The target was the chloroplast ATP synthase epsilon chain of Cyanidium caldarium: MALTVKVITPDRVVWKKTVEEIILPSSTGQLGILMNHAPLLTALDIGVMRARMVNTWVPLVLLGGFAQIDNNLVTIIVSDAEEVKAIDEEEANKLLAASLANMEKAQSNREKIESMQNLRRARARMQAILSLK

The starting design was a helical minibinder of 66 residues: GEEEEERVLIRIAEAFDAGQGDEFYRLAGELPDPEWAAEMQAGVTDFLAVYNKEQEAEEEAEEEDQ

The predicted pose of the binder on its target:
Amino acid sequence: MALTVKVITPDRVVWKKTVEEIILPSSTGQLGILMNHAPLLTALDIGVMRARMVNTWVPLVLLGGFAQIDNNLVTIIVSDAEEVKAIDEEEANKLLAASLANMEKAQSNREKIESMQNLRRARARMQAILSLK
Amino acid sequence: GEEEEERVLIRIAEAFDAGQGDEFYRLAGELPDPEWAAEMQAGVTDFLAVYNKEQEAEEEAEEEDQ
């Protein structure tokens, strides 16, 4: 029935829930965790975590970090996390457009890496918003 | 109890975000459950070693010029 999930950032515990399933944006792809999953530590990419409560899926935008799974406890430590209700859709669309434009303007390899990371964040925010429609 | 654990986890997140691997490792050992602490320390050490190696290789590739 239950996984206990905590999402921790440098500022606070952002999210603490008991859920039936969690899908994580692991560095190797989407990773599904159900009750009694074997112990695991995995890197998390910039992306959307989805948590299944009784009959709803709740998205959370994660900005990179790691997750430790053991004994039905999922401890997620990330640089930042955003709940969808805190995201303004119009602002998210503008950020996505700006990020795409910056990708085309990037000249150095460092600029290309940074612009790709910014684009991944902008896409994750939009993906999370659209998942609720 | 739970509030103390969460304060340690927040400090772990701070160290992780700041790239302070030694501090991160030390803070993981302060978790109150010895098995939890040991697993986090072991996993973090392996994870950071792989991550740092990949970052160094990418930086070296970017720095090479013809």

The site lay mainly on the target's strands and adjoining loops, where nonpolar Ile8, Pro10, Leu41, Phe66 and Ile77 sat among charged residues such as Lys6, Lys16 and Asp70. It extended to a target helix bearing Asn109 and Arg110. All structures and binding changes described here were computed, and none was checked by experiment.

The first variant changed binder glutamate 14 to arginine, phenylalanine 24 to threonine and glycine 43 to isoleucine, in helices 1, 2 and 3 respectively. Glu14 had touched target Pro10, Phe24 had met target Phe66, and Gly43 had grazed target Leu41. The combination was computed to be neutral and was not kept. Arg14 hydrogen-bonded to the Pro10 backbone and Ile43 reached target Leu41, Phe66 and Gln68, but Thr24 lost contact, so gains and losses may have cancelled.

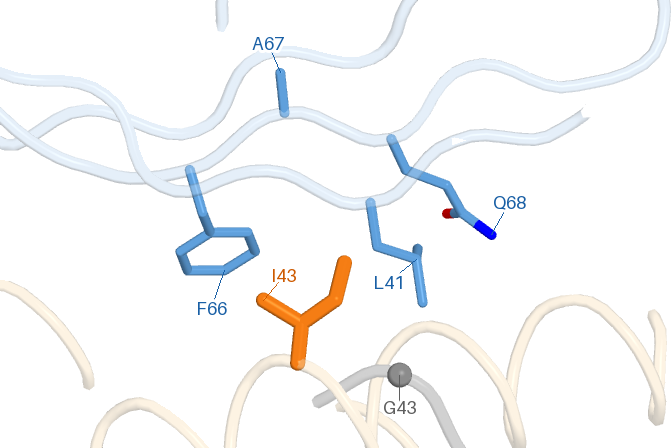
Glycine 43 to isoleucine, with the old residue gray, the new orange, and target Leu41, Phe66 and Gln68 blue. Throughout, dashed lines are the polar contacts of just the one model drawn; the text goes by what most predictions agree on, which may be fewer bonds.

In helix 1, isoleucine 10 to phenylalanine, alanine 13 to tyrosine and aspartate 17 to tyrosine replaced residues that together covered target Ile8, Thr9, Pro10, Arg12 and Ser79. This was computed to be strongly unfavorable. No reliable binding arrangement emerged, perhaps because three aromatic rings overcrowded a closely fitted helix face.

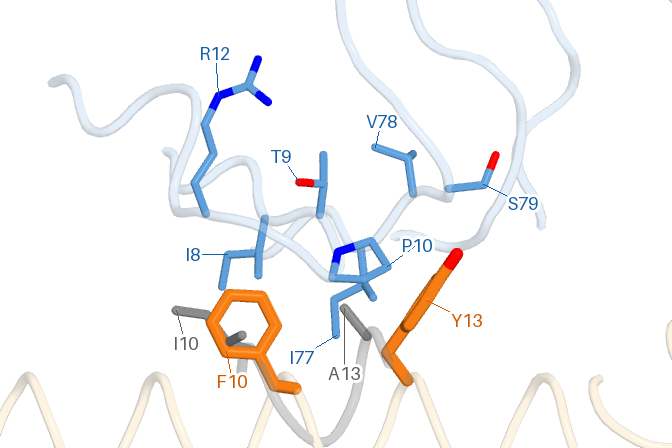
Isoleucine 10 to phenylalanine and alanine 13 to tyrosine, near target Ile8, Pro10 and Arg12.

Alanine 13 to valine was tested alone, where the binder's methyl group had nestled against target Ile8, Thr9 and Pro10. The computed effect was strongly unfavorable, and the binder could not be placed with confidence. Even a small branched side chain apparently exceeded the available space, although valine's weaker preference for helices might also have mattered.

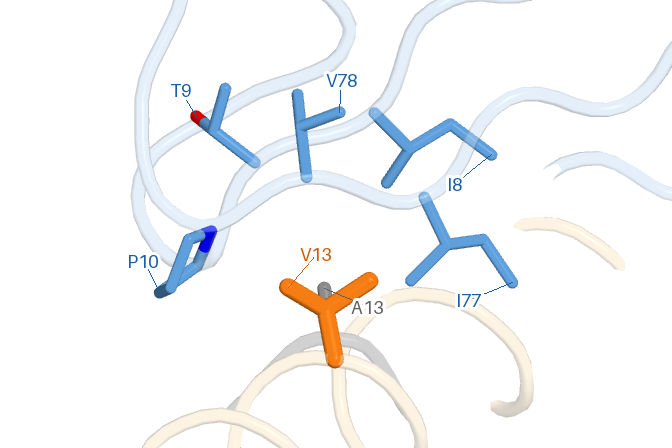
Alanine 13 to valine, beside target Ile8, Thr9 and Pro10.

Another variant combined phenylalanine 24 to tyrosine, tryptophan 36 to serine and glutamate 62 to threonine. The originals had, respectively, touched target Phe66, hydrogen-bonded to Gln68 and paired with Arg110. Together they were computed to be neutral. Tyr24 preserved the ring contact and Ser36 bonded to Gln68 through its backbone, while Thr62 gave up the salt bridge, suggesting that this pairing was dispensable.

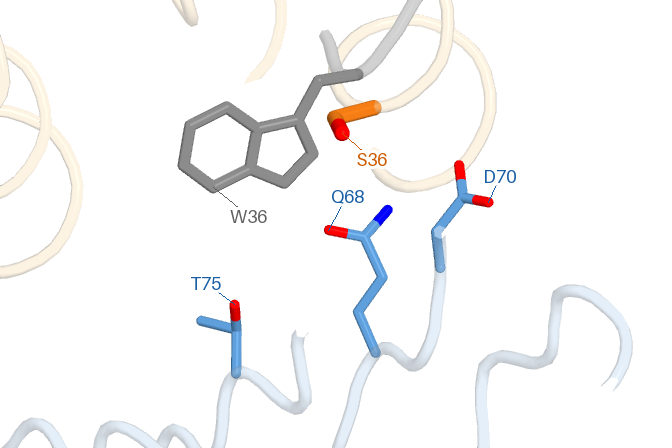
Tryptophan 36 to serine, near target Gln68, Asp70 and Thr75.

Leucine 9 to methionine altered a helix 1 residue resting on target Ile8 and Thr75. It was computed to be unfavorable. Methionine traded Thr75 for target Lys6, which lost its salt bridges to binder Glu2 and Glu6. The longer side chain probably disturbed that charged cluster.

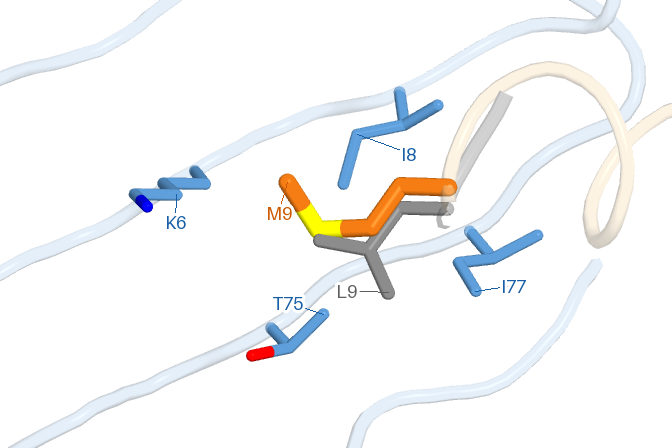
Leucine 9 to methionine, among target Lys6, Ile8, Thr75 and Ile77.

Next came glutamate 2 to glutamine, alanine 13 to phenylalanine and phenylalanine 16 to methionine. Glu2 had paired with target Lys6 and Lys16, Ala13 had sat by target Pro10, and Phe16 had covered target Gly65 and Phe66. The calculation found this unfavorable. The binder shifted, with Phe13 spreading toward target Phe66 and Ile77 and Gln2 leaving the lysines for target Leu73, while Met16 retained the old partners. Accommodating the ring may have displaced helix 1.

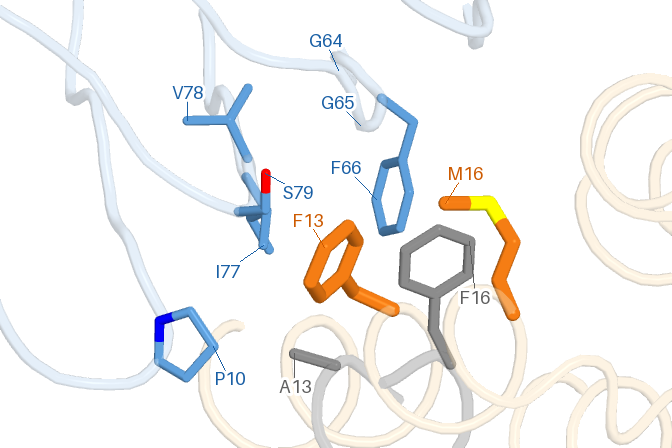
Alanine 13 to phenylalanine and phenylalanine 16 to methionine near target Pro10 and Phe66, with the old binder overlaid on the new pose.

Aspartate 17 to lysine was joined by alanine 37 to leucine and glutamate 39 to arginine. Asp17 had hydrogen-bonded to target Ser79, Ala37 had lacked a steady partner, and Glu39 had faced the like charge of target Asp70. The computed result was neutral. Arg39 formed a salt bridge with Asp70, Leu37 stayed off the interface, and hydrogen bonds from binder positions 17 and 36 disappeared, possibly offsetting the better charge match.

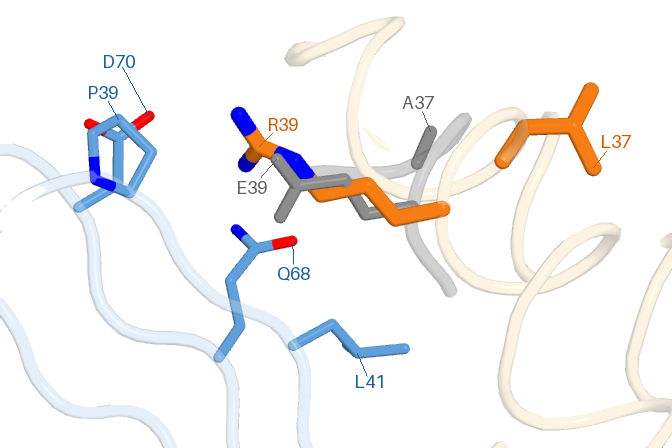
Glutamate 39 to arginine and alanine 37 to leucine, with target Leu41 and Asp70 and the old binder overlaid on the new pose.

Glutamate 14 to arginine was then paired with phenylalanine 24 to methionine, at positions touching target Pro10 and Phe66. The pair was computed to be favorable and replaced the start as the working design. Arg14 added a hydrogen bond to the Pro10 backbone, Met24 stayed against Phe66, and distant binder Asp65 gained bonds to the backbone of target Asn109 and Arg110. Unlike threonine, methionine plausibly preserved enough packing for the new bonds to help, though neither substitution was tested alone.

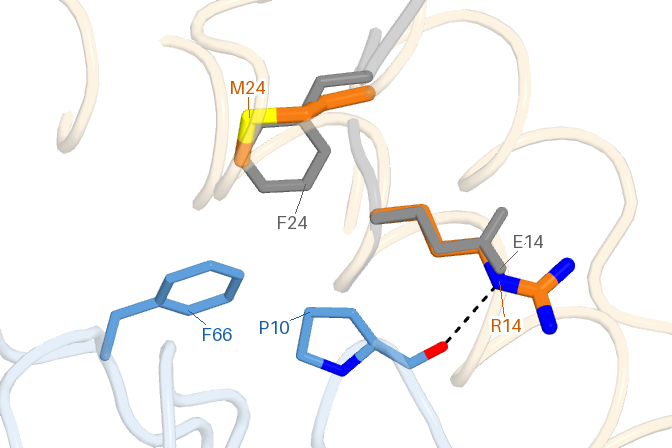
Glutamate 14 to arginine and phenylalanine 24 to methionine, with target Pro10 and Phe66.

On that background came glutamate 6 to aspartate, phenylalanine 16 to tyrosine and glutamate 39 to arginine. Glu6 had bridged target Lys6 and Lys16, Phe16 had lain over target Gly64 through Phe66, and Glu39 still faced target Asp70. Computed to be slightly favorable, all three were carried forward. Asp6 kept only the Lys6 salt bridge, Tyr16 hydrogen-bonded to the Gly65 backbone, and Arg39 paired with Asp70. The added bond and relieved repulsion could both have contributed.

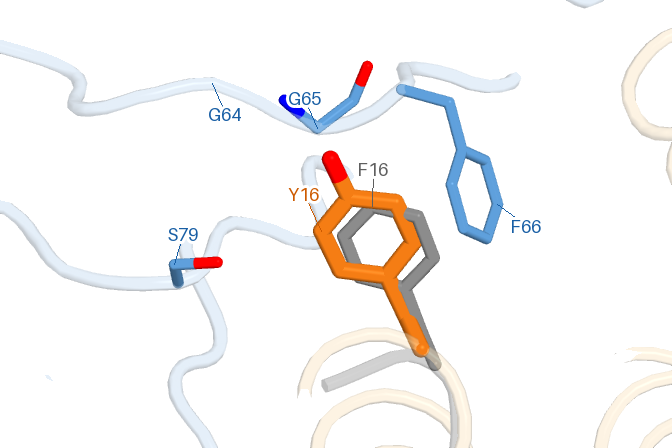
Phenylalanine 16 to tyrosine, over target Gly64, Gly65 and Phe66.

Aspartate 17 to lysine, tryptophan 36 to arginine and glutamate 58 to alanine followed. Their target partners had included Ser79, Gln68 and Ile113, respectively. The variant was computed to be neutral. Lys17 lost its hydrogen bond and Ala58 made no lasting contact, but Arg36 bonded to target Gln68 and Thr75, suggesting that this polar patch did not require an aromatic ring.

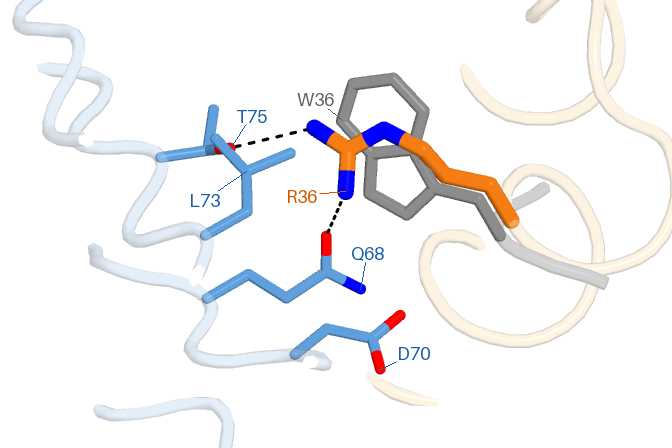
Tryptophan 36 to arginine, beside target Gln68, Leu73 and Thr75.

Leucine 9 to phenylalanine and isoleucine 12 to leucine reshaped the binder surface lying against target Ile8, Thr75 and Ile77. Predicted binding was essentially unchanged. Both residues kept the same partners, so these strands seemed to accept more than one nonpolar shape, even though methionine at position 9 had fared poorly.

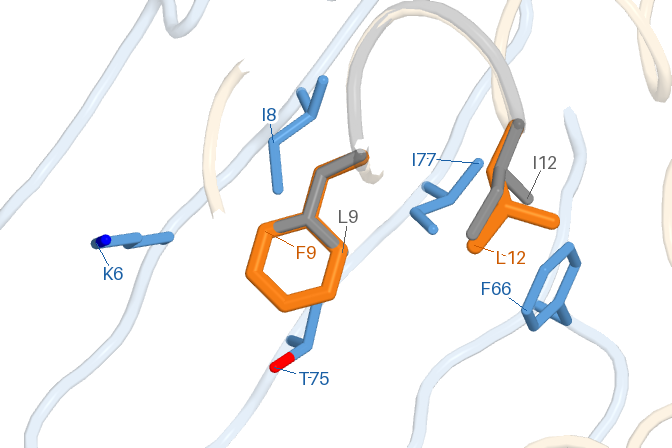
Leucine 9 to phenylalanine and isoleucine 12 to leucine, against target Ile8, Thr75 and Ile77.

A further variant introduced isoleucine 10 to lysine, aspartate 17 to serine and glutamate 62 to glutamine. Ile10 had touched target Ile8, Pro10 and Arg12, while the acids had engaged target Ser79 and Arg110. The effect was computed to be neutral. Lys10 maintained the packing, presumably through its hydrocarbon stem, whereas Ser17 scarcely reached the target and Gln62 moved to target Asn109.

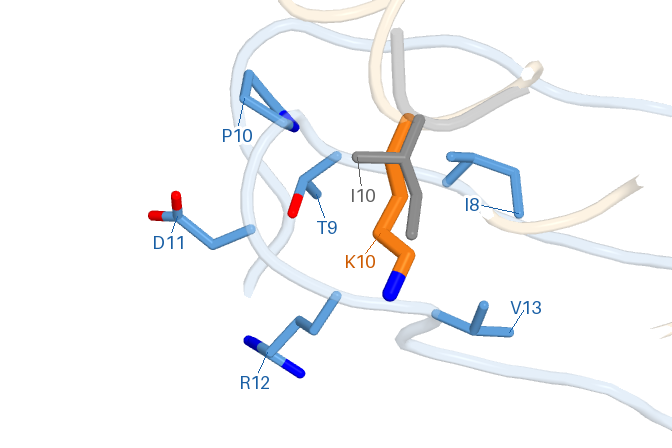
Isoleucine 10 to lysine, near target Ile8, Pro10 and Arg12.

Aspartate 17 to serine was also combined with glutamate 58 to aspartate and aspartate 65 to threonine. Asp17 had bonded to target Ser79, Glu58 had touched target Ile113, and Asp65 had engaged target Ser108 and Asn109. This set was computed to be neutral. Those contacts largely vanished, hinting that they contributed little.

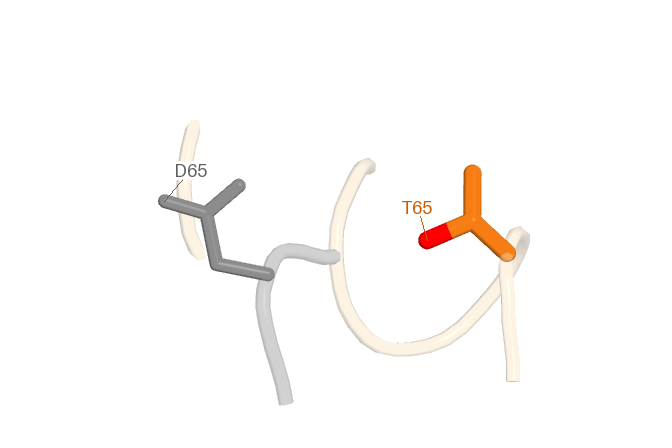
Aspartate 65 to threonine, with the old binder overlaid on the new pose and no target residue near enough to draw.

In helix 3, glycine 43 to methionine and aspartate 65 to glutamine changed one residue skimming target Leu41 and another bonded to target Asn109. The outcome was computed to be unfavorable. Met43 reached target Leu41, Phe66 and Gln68, Gln65 disengaged, and binder Phe47 lost target Ala43. Since losing the Asp65 contacts had been tolerated before, crowding at position 43 was a plausible but unproven cause.

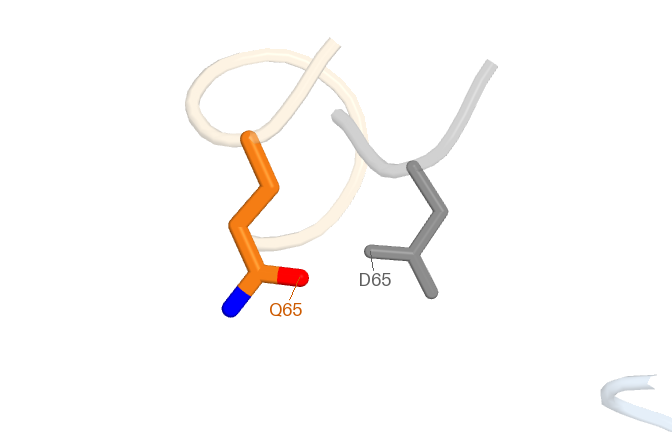
Aspartate 65 to glutamine, with the old binder overlaid on the new pose and no target residue within drawing range.

Alanine 61 to glutamate and aspartate 65 to glutamate altered two neighbors of target Asn109 near the binder's end. They were computed to be neutral. Glu61 kept the backbone hydrogen bond and Glu65 reproduced the aspartate's contacts, so the extra length apparently added nothing useful.

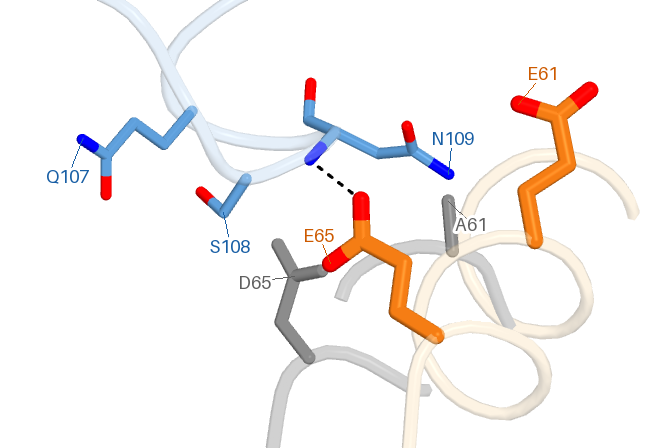
Alanine 61 and aspartate 65 to glutamate near target Ser108 and Asn109, with the old binder overlaid on the new pose.

Aspartate 6 to tyrosine accompanied isoleucine 12 to methionine. Asp6 had paired with target Lys6, and Ile12 had rested on target Ile77. The computed change was unfavorable. Met12 kept its partner and Tyr6 lay against target Lys6, Val13 and Lys16, but Lys6 lost its salt bridges to binder positions 2 and 6. Packing probably could not replace charge pairing there.

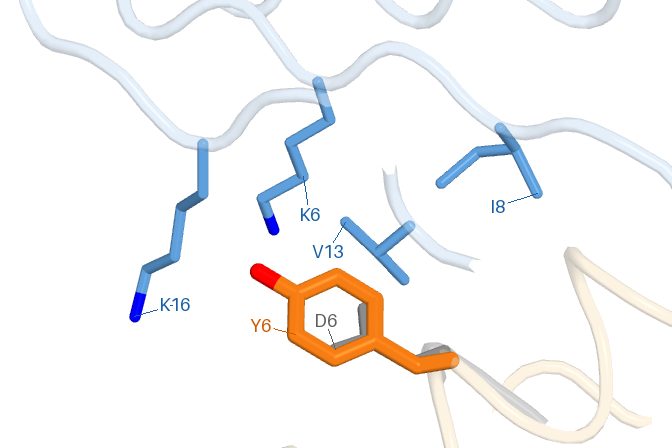
Aspartate 6 to tyrosine, among target Lys6, Val13 and Lys16.

Aspartate 17 to lysine was examined by itself, at the binder position touching target Pro10 and hydrogen-bonding to Ser79. It was computed to be neutral. Lysine touched both residues without the bond, suggesting that the bond was worth little or that packing compensated.

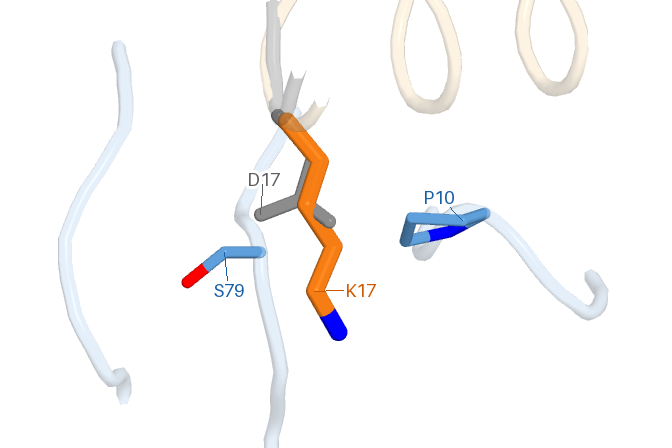
Aspartate 17 to lysine, beside target Pro10 and Ser79.

Valine 44 to leucine lengthened a helix 3 side chain that had only brushed target Leu41. The substitution was computed to be favorable and entered the working design. Leu44 settled against target Leu41 and Phe66, and Phe66 gained contact with binder Ile12 while losing binder Tyr16. Leucine likely filled nonpolar space beyond valine's reach, and it also generally suits helices better.

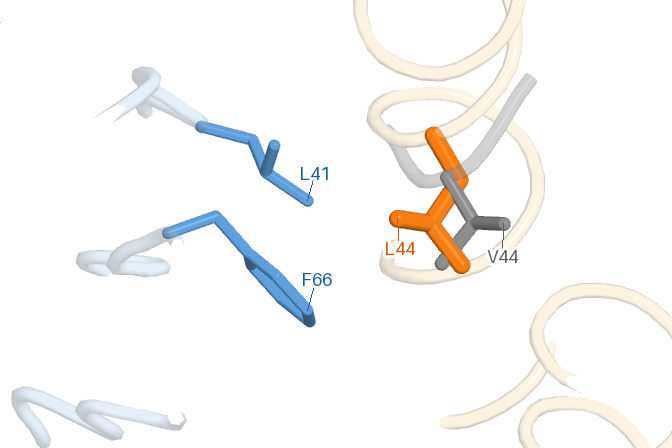
Valine 44 to leucine, against target Leu41 and Phe66.

The best design overall carried Asp6, Arg14, Tyr16, Met24, Arg39 and Leu44, a set computed to be strongly favorable relative to the start, with a confidently predicted interface: GEEEEDRVLIRIARAYDAGQGDEMYRLAGELPDPEWAARMQAGLTDFLAVYNKEQEAEEEAEEEDQ

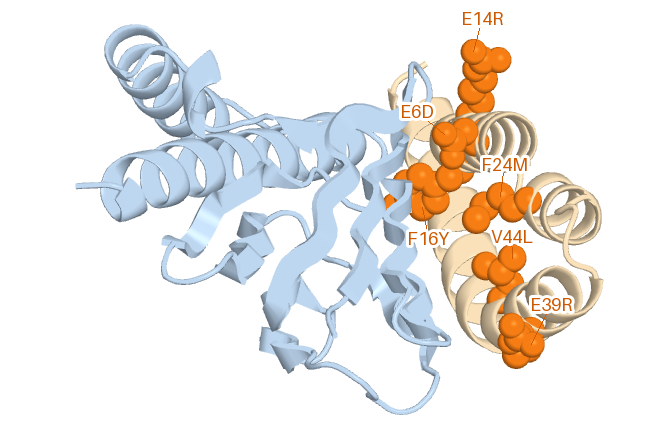
The final complex, with the target pale blue, the binder pale orange and the substituted side chains as orange spheres.

For this target, the predictions favored a closely fitted nonpolar center. Binder Leu9 and Ile12 covered target Ile8 and Ile77, a small alanine at position 13 fitted against target Pro10, and binder Met24, Leu44 and Phe47 covered the target's Leu41 and Phe66 patch. Only Leu44 showed its predicted benefit in isolation.

Around that center, the predictions favored acids at binder positions 2 and 6 facing the target's lysines. Within combined variants, they also favored Arg39 opposite target Asp70, with Arg14 and Tyr16 donating hydrogen bonds to the target's loop backbones. Binder positions 17 and 36 and the acidic end of helix 3 tolerated several polar replacements. The predictions argued most strongly against enlarging Ala13, also against disrupting the salt bridges to target Lys6, and gave no support to adding bulk at position 43, despite the extra contacts it made.